# Tuning an antibody Fv against ferrous iron transport protein A

The starting design is an antibody Fv that sits over a helix and its flanking loops on ferrous iron transport protein A.

Target: MRLCEVEPGRSVRVKRITGGPVGRFMEMGLLPGTEVKVVKRAPLGDPIEVIVRGYRLSLRLEEAKYLEVE

Starting Fv: VH: QVQLVQSGAEVKKPGASVKVSCKASGYTFTKYFISWVRQAPGQGIEWMGWIYPKNDSPNYAQKVQGRVTMTTDRSTSTAYMDLRSLRSDDTAVYYCARVAFAGVSDSSYHLGIDVWGQGTTVTVSS VL: DVVMTQSPLSLPVTLGQPASISCRSSQSLVHSGGNSYVNWFQQRPGQSPRRLIYKTSNRASGVPDRFSGSGSGTDFTLKISRVEAEDVGFYYCMQMDMFPLTFGGGTKVEIK

H: and L: mark the antibody's heavy and light chains, each numbered sequentially, and unprefixed residues are the target's. The heavy chain covers hydrophobic Val22, Met26, Leu31 and Pro32, while CDR-H2 hydrogen-bonds to the Lys15–Ile17 strand. The light chain meets the loop around Gly19 and Pro21, plus Gly23, Arg24 and Glu27 on the helix. All structures and binding effects here come from computation, not measurement.

## 1. L:D97S

L:Asp97 in CDR-L3 only grazes Gly20, Pro21 and Val22. The serine variant is a keeper: it is predicted to bind far better and becomes the current lead. Its backbone hydrogen-bonds to those of Val22 and Gly23, probably because a small, neutral side chain lets the loop settle against the start of the helix.

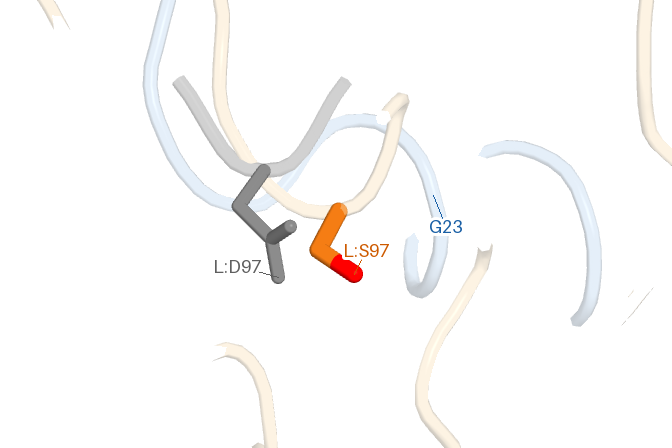
L:D97S beside Gly23, with the old side chain gray, the new one orange and the target blue. The close-ups each come from a single predicted structure, whose polar contacts are dashed; the text counts only contacts that most of the models share.

## 2. H:Y52L and H:S57Q

Both CDR-H2 residues rest on Pro32, and H:Ser57 also hydrogen-bonds to the Lys15 backbone. This variant is predicted to bind less favorably than the current lead. Leucine still reaches Pro32, but glutamine loses both of serine's interactions. Either mutation could be responsible.

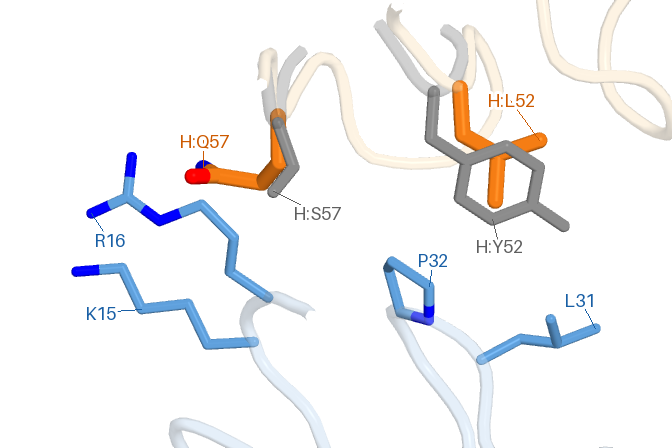
H:Y52L and H:S57Q with Lys15, Arg16, Leu31 and Pro32.

## 3. H:S57R

Here H:Ser57, between Lys15 and Pro32, changes alone. Arginine is predicted to render the Fv far less potent at binding. It lies against Lys15 without the hydrogen bond, and its positive charge is probably repelled by Lys15 and Arg16.

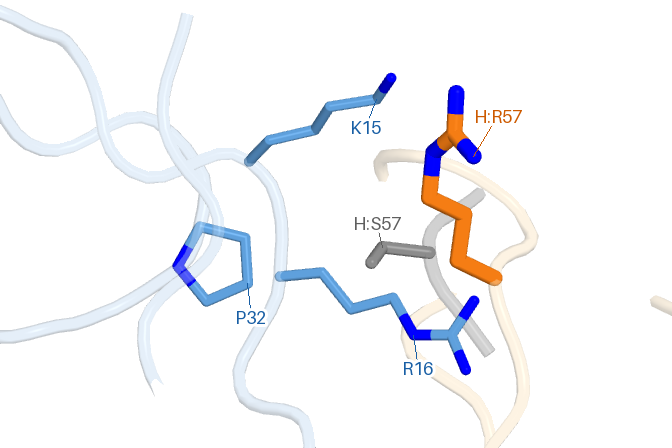
H:S57R with Lys15, Arg16 and Pro32.

## 4. H:F33W and H:N55V

H:Phe33 in CDR-H1 contacts Met26 and Pro32, while H:Asn55 in CDR-H2 hydrogen-bonds to the Lys15 backbone. Following these mutations, the target is expected to be bound far worse. Tryptophan touches Ile17, Leu31 and Pro32 but leaves Met26, and valine trades the hydrogen bond for Pro32 contact. Extra bulk, the lost polar group or both may be to blame.

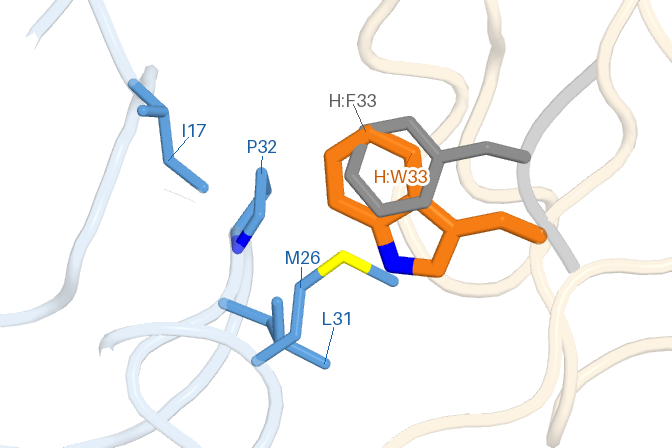
H:F33W among Ile17, Met26, Leu31 and Pro32.

## 5. L:S32R and L:Y37F

In CDR-L1, L:Ser32 brushes Arg24, while L:Tyr37 lies across Gly23, Arg24 and Glu27, hydrogen-bonding to the last. Predicted binding roughly holds, and the current lead stays. Arginine gains a salt bridge to Glu63 and a hydrogen bond to the Ser58 backbone, but approaches positive Arg24 and Arg60. Phenylalanine loses the Glu27 bond, so gains and costs may cancel.

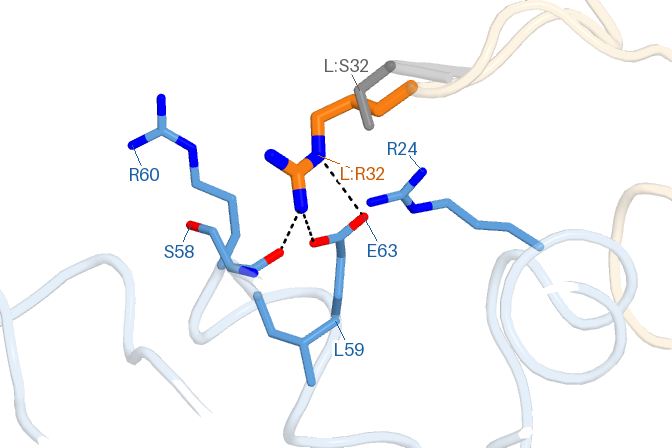
L:S32R with Arg24, Ser58, Leu59, Arg60 and Glu63.

## 6. H:Y52I

H:Tyr52 sits against Pro32. In the isoleucine variant, the modelled association is weaker than in the current lead. Isoleucine still touches Pro32, but H:Ser57 no longer does. Aromatic rings stack well on proline, and a branched side chain is likely a poorer match.

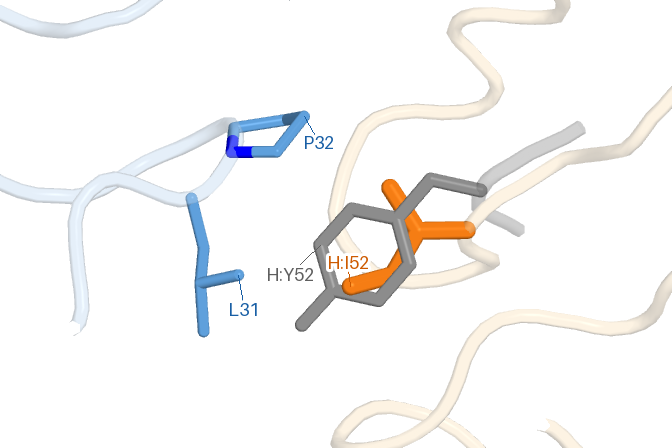
H:Y52I beside Leu31 and Pro32.

## 7. H:G103S and L:S97Q

H:Gly103 in CDR-H3 skims Arg53, and L:Ser97 makes backbone bonds to Val22 and Gly23. This variant is one to drop, with far worse predicted binding. H:Ser103 finds no lasting contact, L:Gln97 loses the Gly23 bond, and neighboring L:Met98 comes off Gly20 and Pro21. Glutamine may displace CDR-L3, though losing the glycine could also matter.

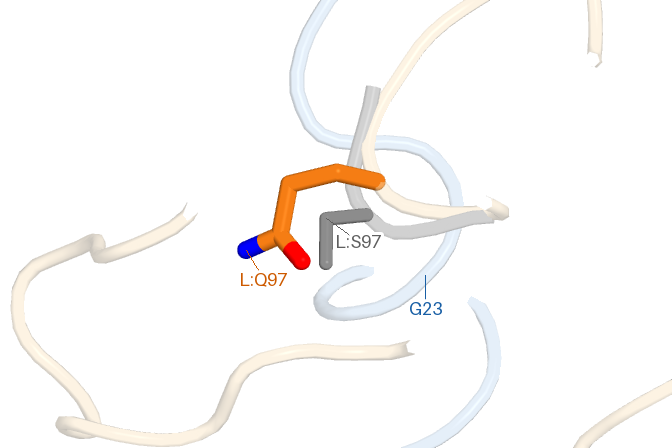
L:S97Q beside Gly23.

## 8. H:Y109G and L:H31D

H:Tyr109 in CDR-H3 has no stable target contact, while L:His31 in CDR-L1 leans on Arg24. The variant is predicted to bind more favorably, and it becomes the current lead. Aspartate stays against Arg24, plausibly suiting its charge, although no salt bridge appears. Glycine remains off the target but may let its loop adjust, as H:Ala102 and H:Leu111 gain Glu27 contacts. Meanwhile, H:Ser57 and L:Tyr37 lose hydrogen bonds. Neither mutation can be credited alone.

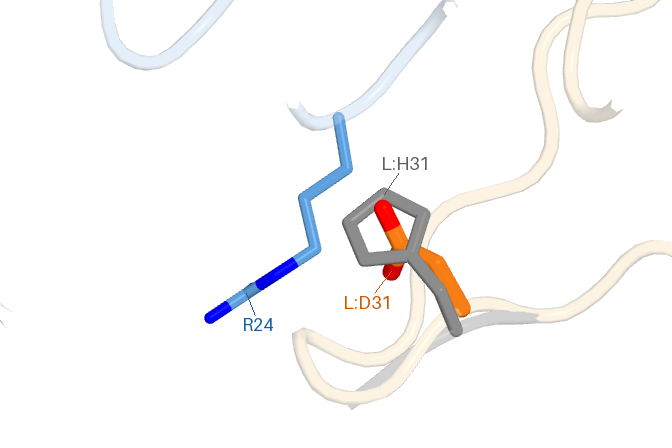
L:H31D beside Arg24.

## 9. H:G103E

H:Gly103 now has no consistent contact with the target. Glutamate is predicted to leave the Fv about equally potent at binding and is not kept. It forms a salt bridge with Arg53, which perhaps only repays the cost of desolvating and ordering the side chains.

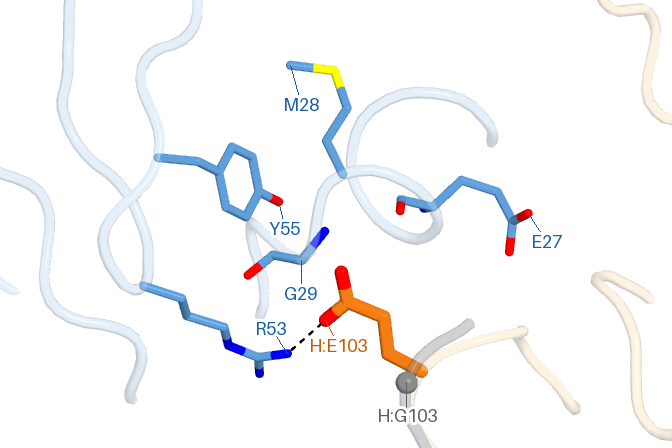
H:G103E with Glu27, Met28, Gly29, Arg53 and Tyr55.

## 10. H:P58T and L:M98W

H:Pro58 in CDR-H2 lightly touches Arg16, and L:Met98 in CDR-L3 covers Gly20 and Pro21. Following these mutations, the target is expected to be bound better, making this the current lead. Both new residues keep the same partners, and tryptophan's broad ring may suit the glycine–proline surface, though its effect is not isolated. H:Asn55 switches its hydrogen bond to the Pro32 backbone, H:Ser57 returns to Pro32 and L:Ser32 bonds to Glu63, while L:Ser97 loses its Gly23 bond.

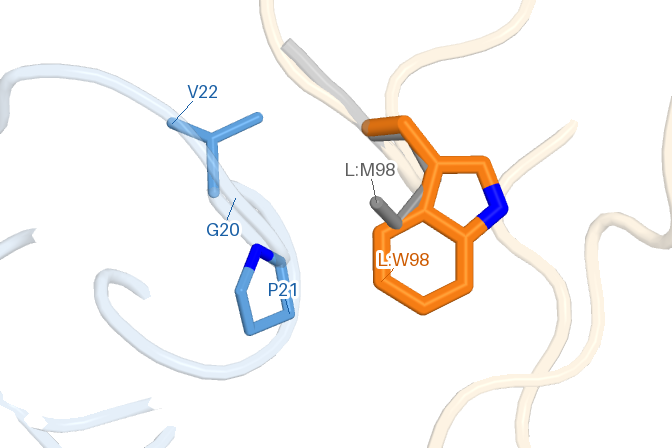
L:M98W with Gly20, Pro21 and Val22.

## 11. H:A102P and L:F99L

H:Ala102 touches Glu27 and hydrogen-bonds to it through its own backbone. L:Phe99 rests on Gly19 and Val22, with a backbone bond to Gly20. Computed binding holds about level, so neither mutation is kept. Leucine reproduces phenylalanine's contacts, suggesting the ring is dispensable. Proline, lacking an amide hydrogen, touches Glu27 without bonding.

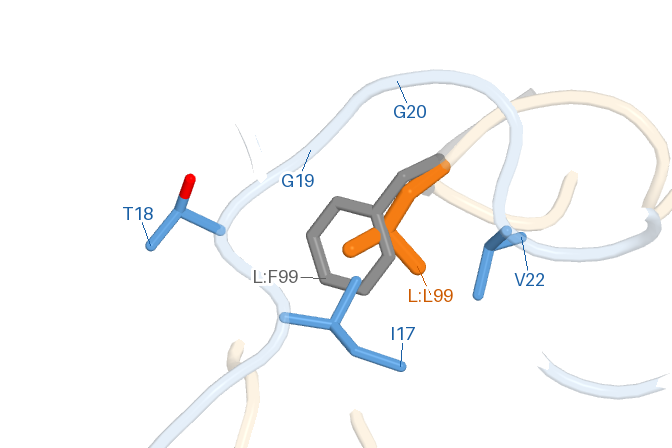
L:F99L with Ile17, Thr18, Gly19, Gly20 and Val22.

## 12. H:N59E and L:W98P

H:Asn59 in CDR-H2 hydrogen-bonds to the Ile17 backbone, and L:Trp98 covers Gly20 and Pro21. In this variant, the predicted grip is far weaker than in the current lead. Glutamate exchanges that bond for a salt bridge with Arg16, proline hardly reaches Gly20, and L:Met96 loses its backbone bond to Gly23. The losses apparently outweigh the charge pair, but either mutation could dominate.

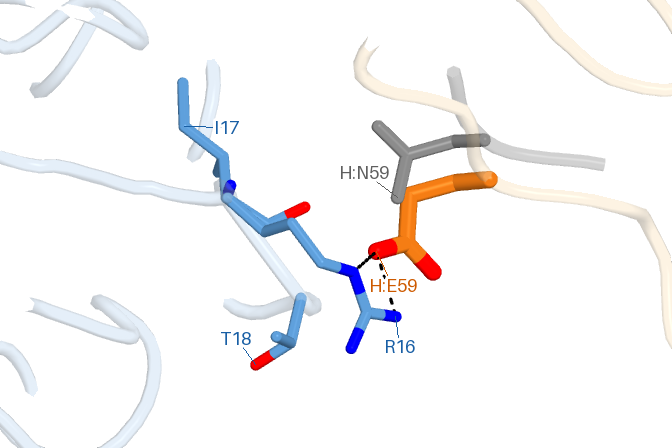
H:N59E with Arg16, Ile17 and Thr18.

## 13. H:F101V and L:S32T

H:Phe101 in CDR-H3 contacts Met26 and Leu31, while L:Ser32 hydrogen-bonds to Arg24 and Glu63. The prediction is no real gain or loss, so the current lead stands. Threonine keeps only the Arg24 bond. Valine retains both hydrophobic partners, and H:Val104 joins in at Leu31, perhaps compensating for the missing ring.

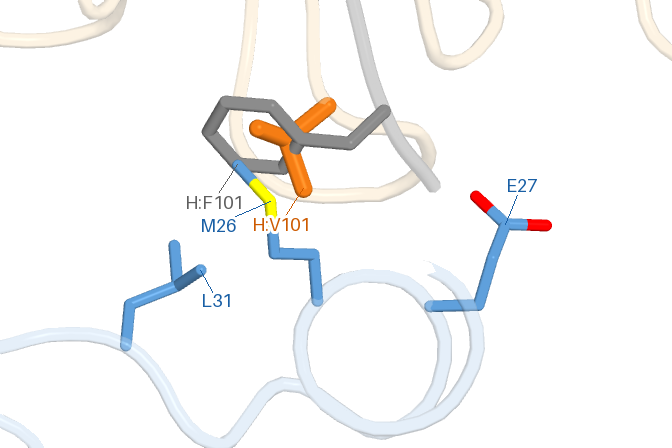
H:F101V with Met26, Glu27 and Leu31.

## 14. L:M96H and L:F99N

In CDR-L3, L:Met96 touches Met26 and L:Phe99 touches Gly19 and Val22, with backbone bonds to Gly23 and Gly20 respectively. The variant is expected to bind about as favorably as the current lead, which stays. All those contacts survive, suggesting that backbone placement matters more here than side-chain identity.

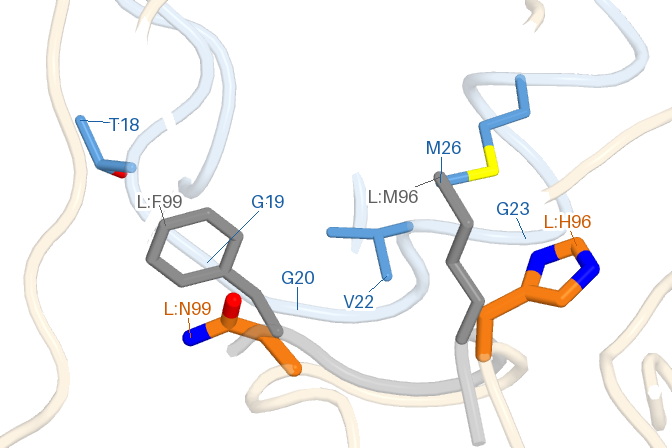
L:M96H and L:F99N with Thr18, Gly19, Gly20, Val22, Gly23 and Met26.

## 15. H:A102D and L:S97Y

Through their backbones, H:Ala102 bonds to Glu27 and L:Ser97 to Val22. These mutations are predicted to render the Fv far less potent at binding. Aspartate puts a negative charge beside Glu27. Tyrosine makes backbone bonds to Val22 and Gly23 but presses on Gly23 and Arg24, while L:Ser32 loses its Arg24 bond and L:Tyr37 leaves Glu27. Repulsion and crowding are both plausible causes.

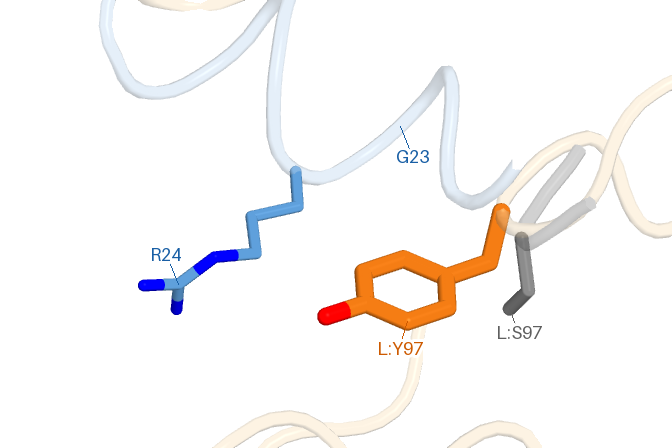
L:S97Y beside Gly23 and Arg24.

## What this target wants

The best design overall is variant 10, carrying L:D97S, H:Y109G, L:H31D, H:P58T and L:M98W. It is predicted to bind far better than the start, with a confidently modelled interface.

Final Fv: VH: QVQLVQSGAEVKKPGASVKVSCKASGYTFTKYFISWVRQAPGQGIEWMGWIYPKNDSTNYAQKVQGRVTMTTDRSTSTAYMDLRSLRSDDTAVYYCARVAFAGVSDSSGHLGIDVWGQGTTVTVSS VL: DVVMTQSPLSLPVTLGQPASISCRSSQSLVDSGGNSYVNWFQQRPGQSPRRLIYKTSNRASGVPDRFSGSGSGTDFTLKISRVEAEDVGFYYCMQMSWFPLTFGGGTKVEIK

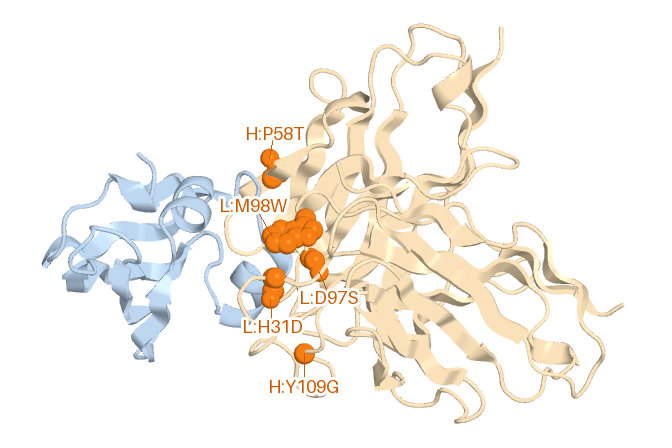
The final complex, with the target pale blue, the Fv pale orange and mutated side chains as orange spheres.

The predictions favor a CDR-L3 whose backbone hydrogen-bonds to Gly20, Val22 and Gly23. Small, neutral L:Ser97 gives the only gain traced to a single mutation, and both variants with larger residues there fare far worse, though each carries another change. L:Trp98 over Gly20–Pro21 and L:Asp31 beside Arg24 are favored together with their partner mutations.

Around Met26, Leu31 and Pro32, the models favor hydrophobic cover from H:Phe33, H:Trp50, H:Phe101 and H:Leu111, with aromatic H:Tyr52 on the proline. Toward the Lys15–Ile17 strand, they favor keeping compact, neutral, polar H:Asn55, H:Ser57 and H:Asn59. Side-chain choice appears looser at H:101, L:96 and L:99.

The predictions argue against positive charge near Lys15 and Arg16 and, less certainly, against negative charge near Glu27 or proline at L:98. New salt bridges are no shortcut, since none of the variants that add one improves predicted binding.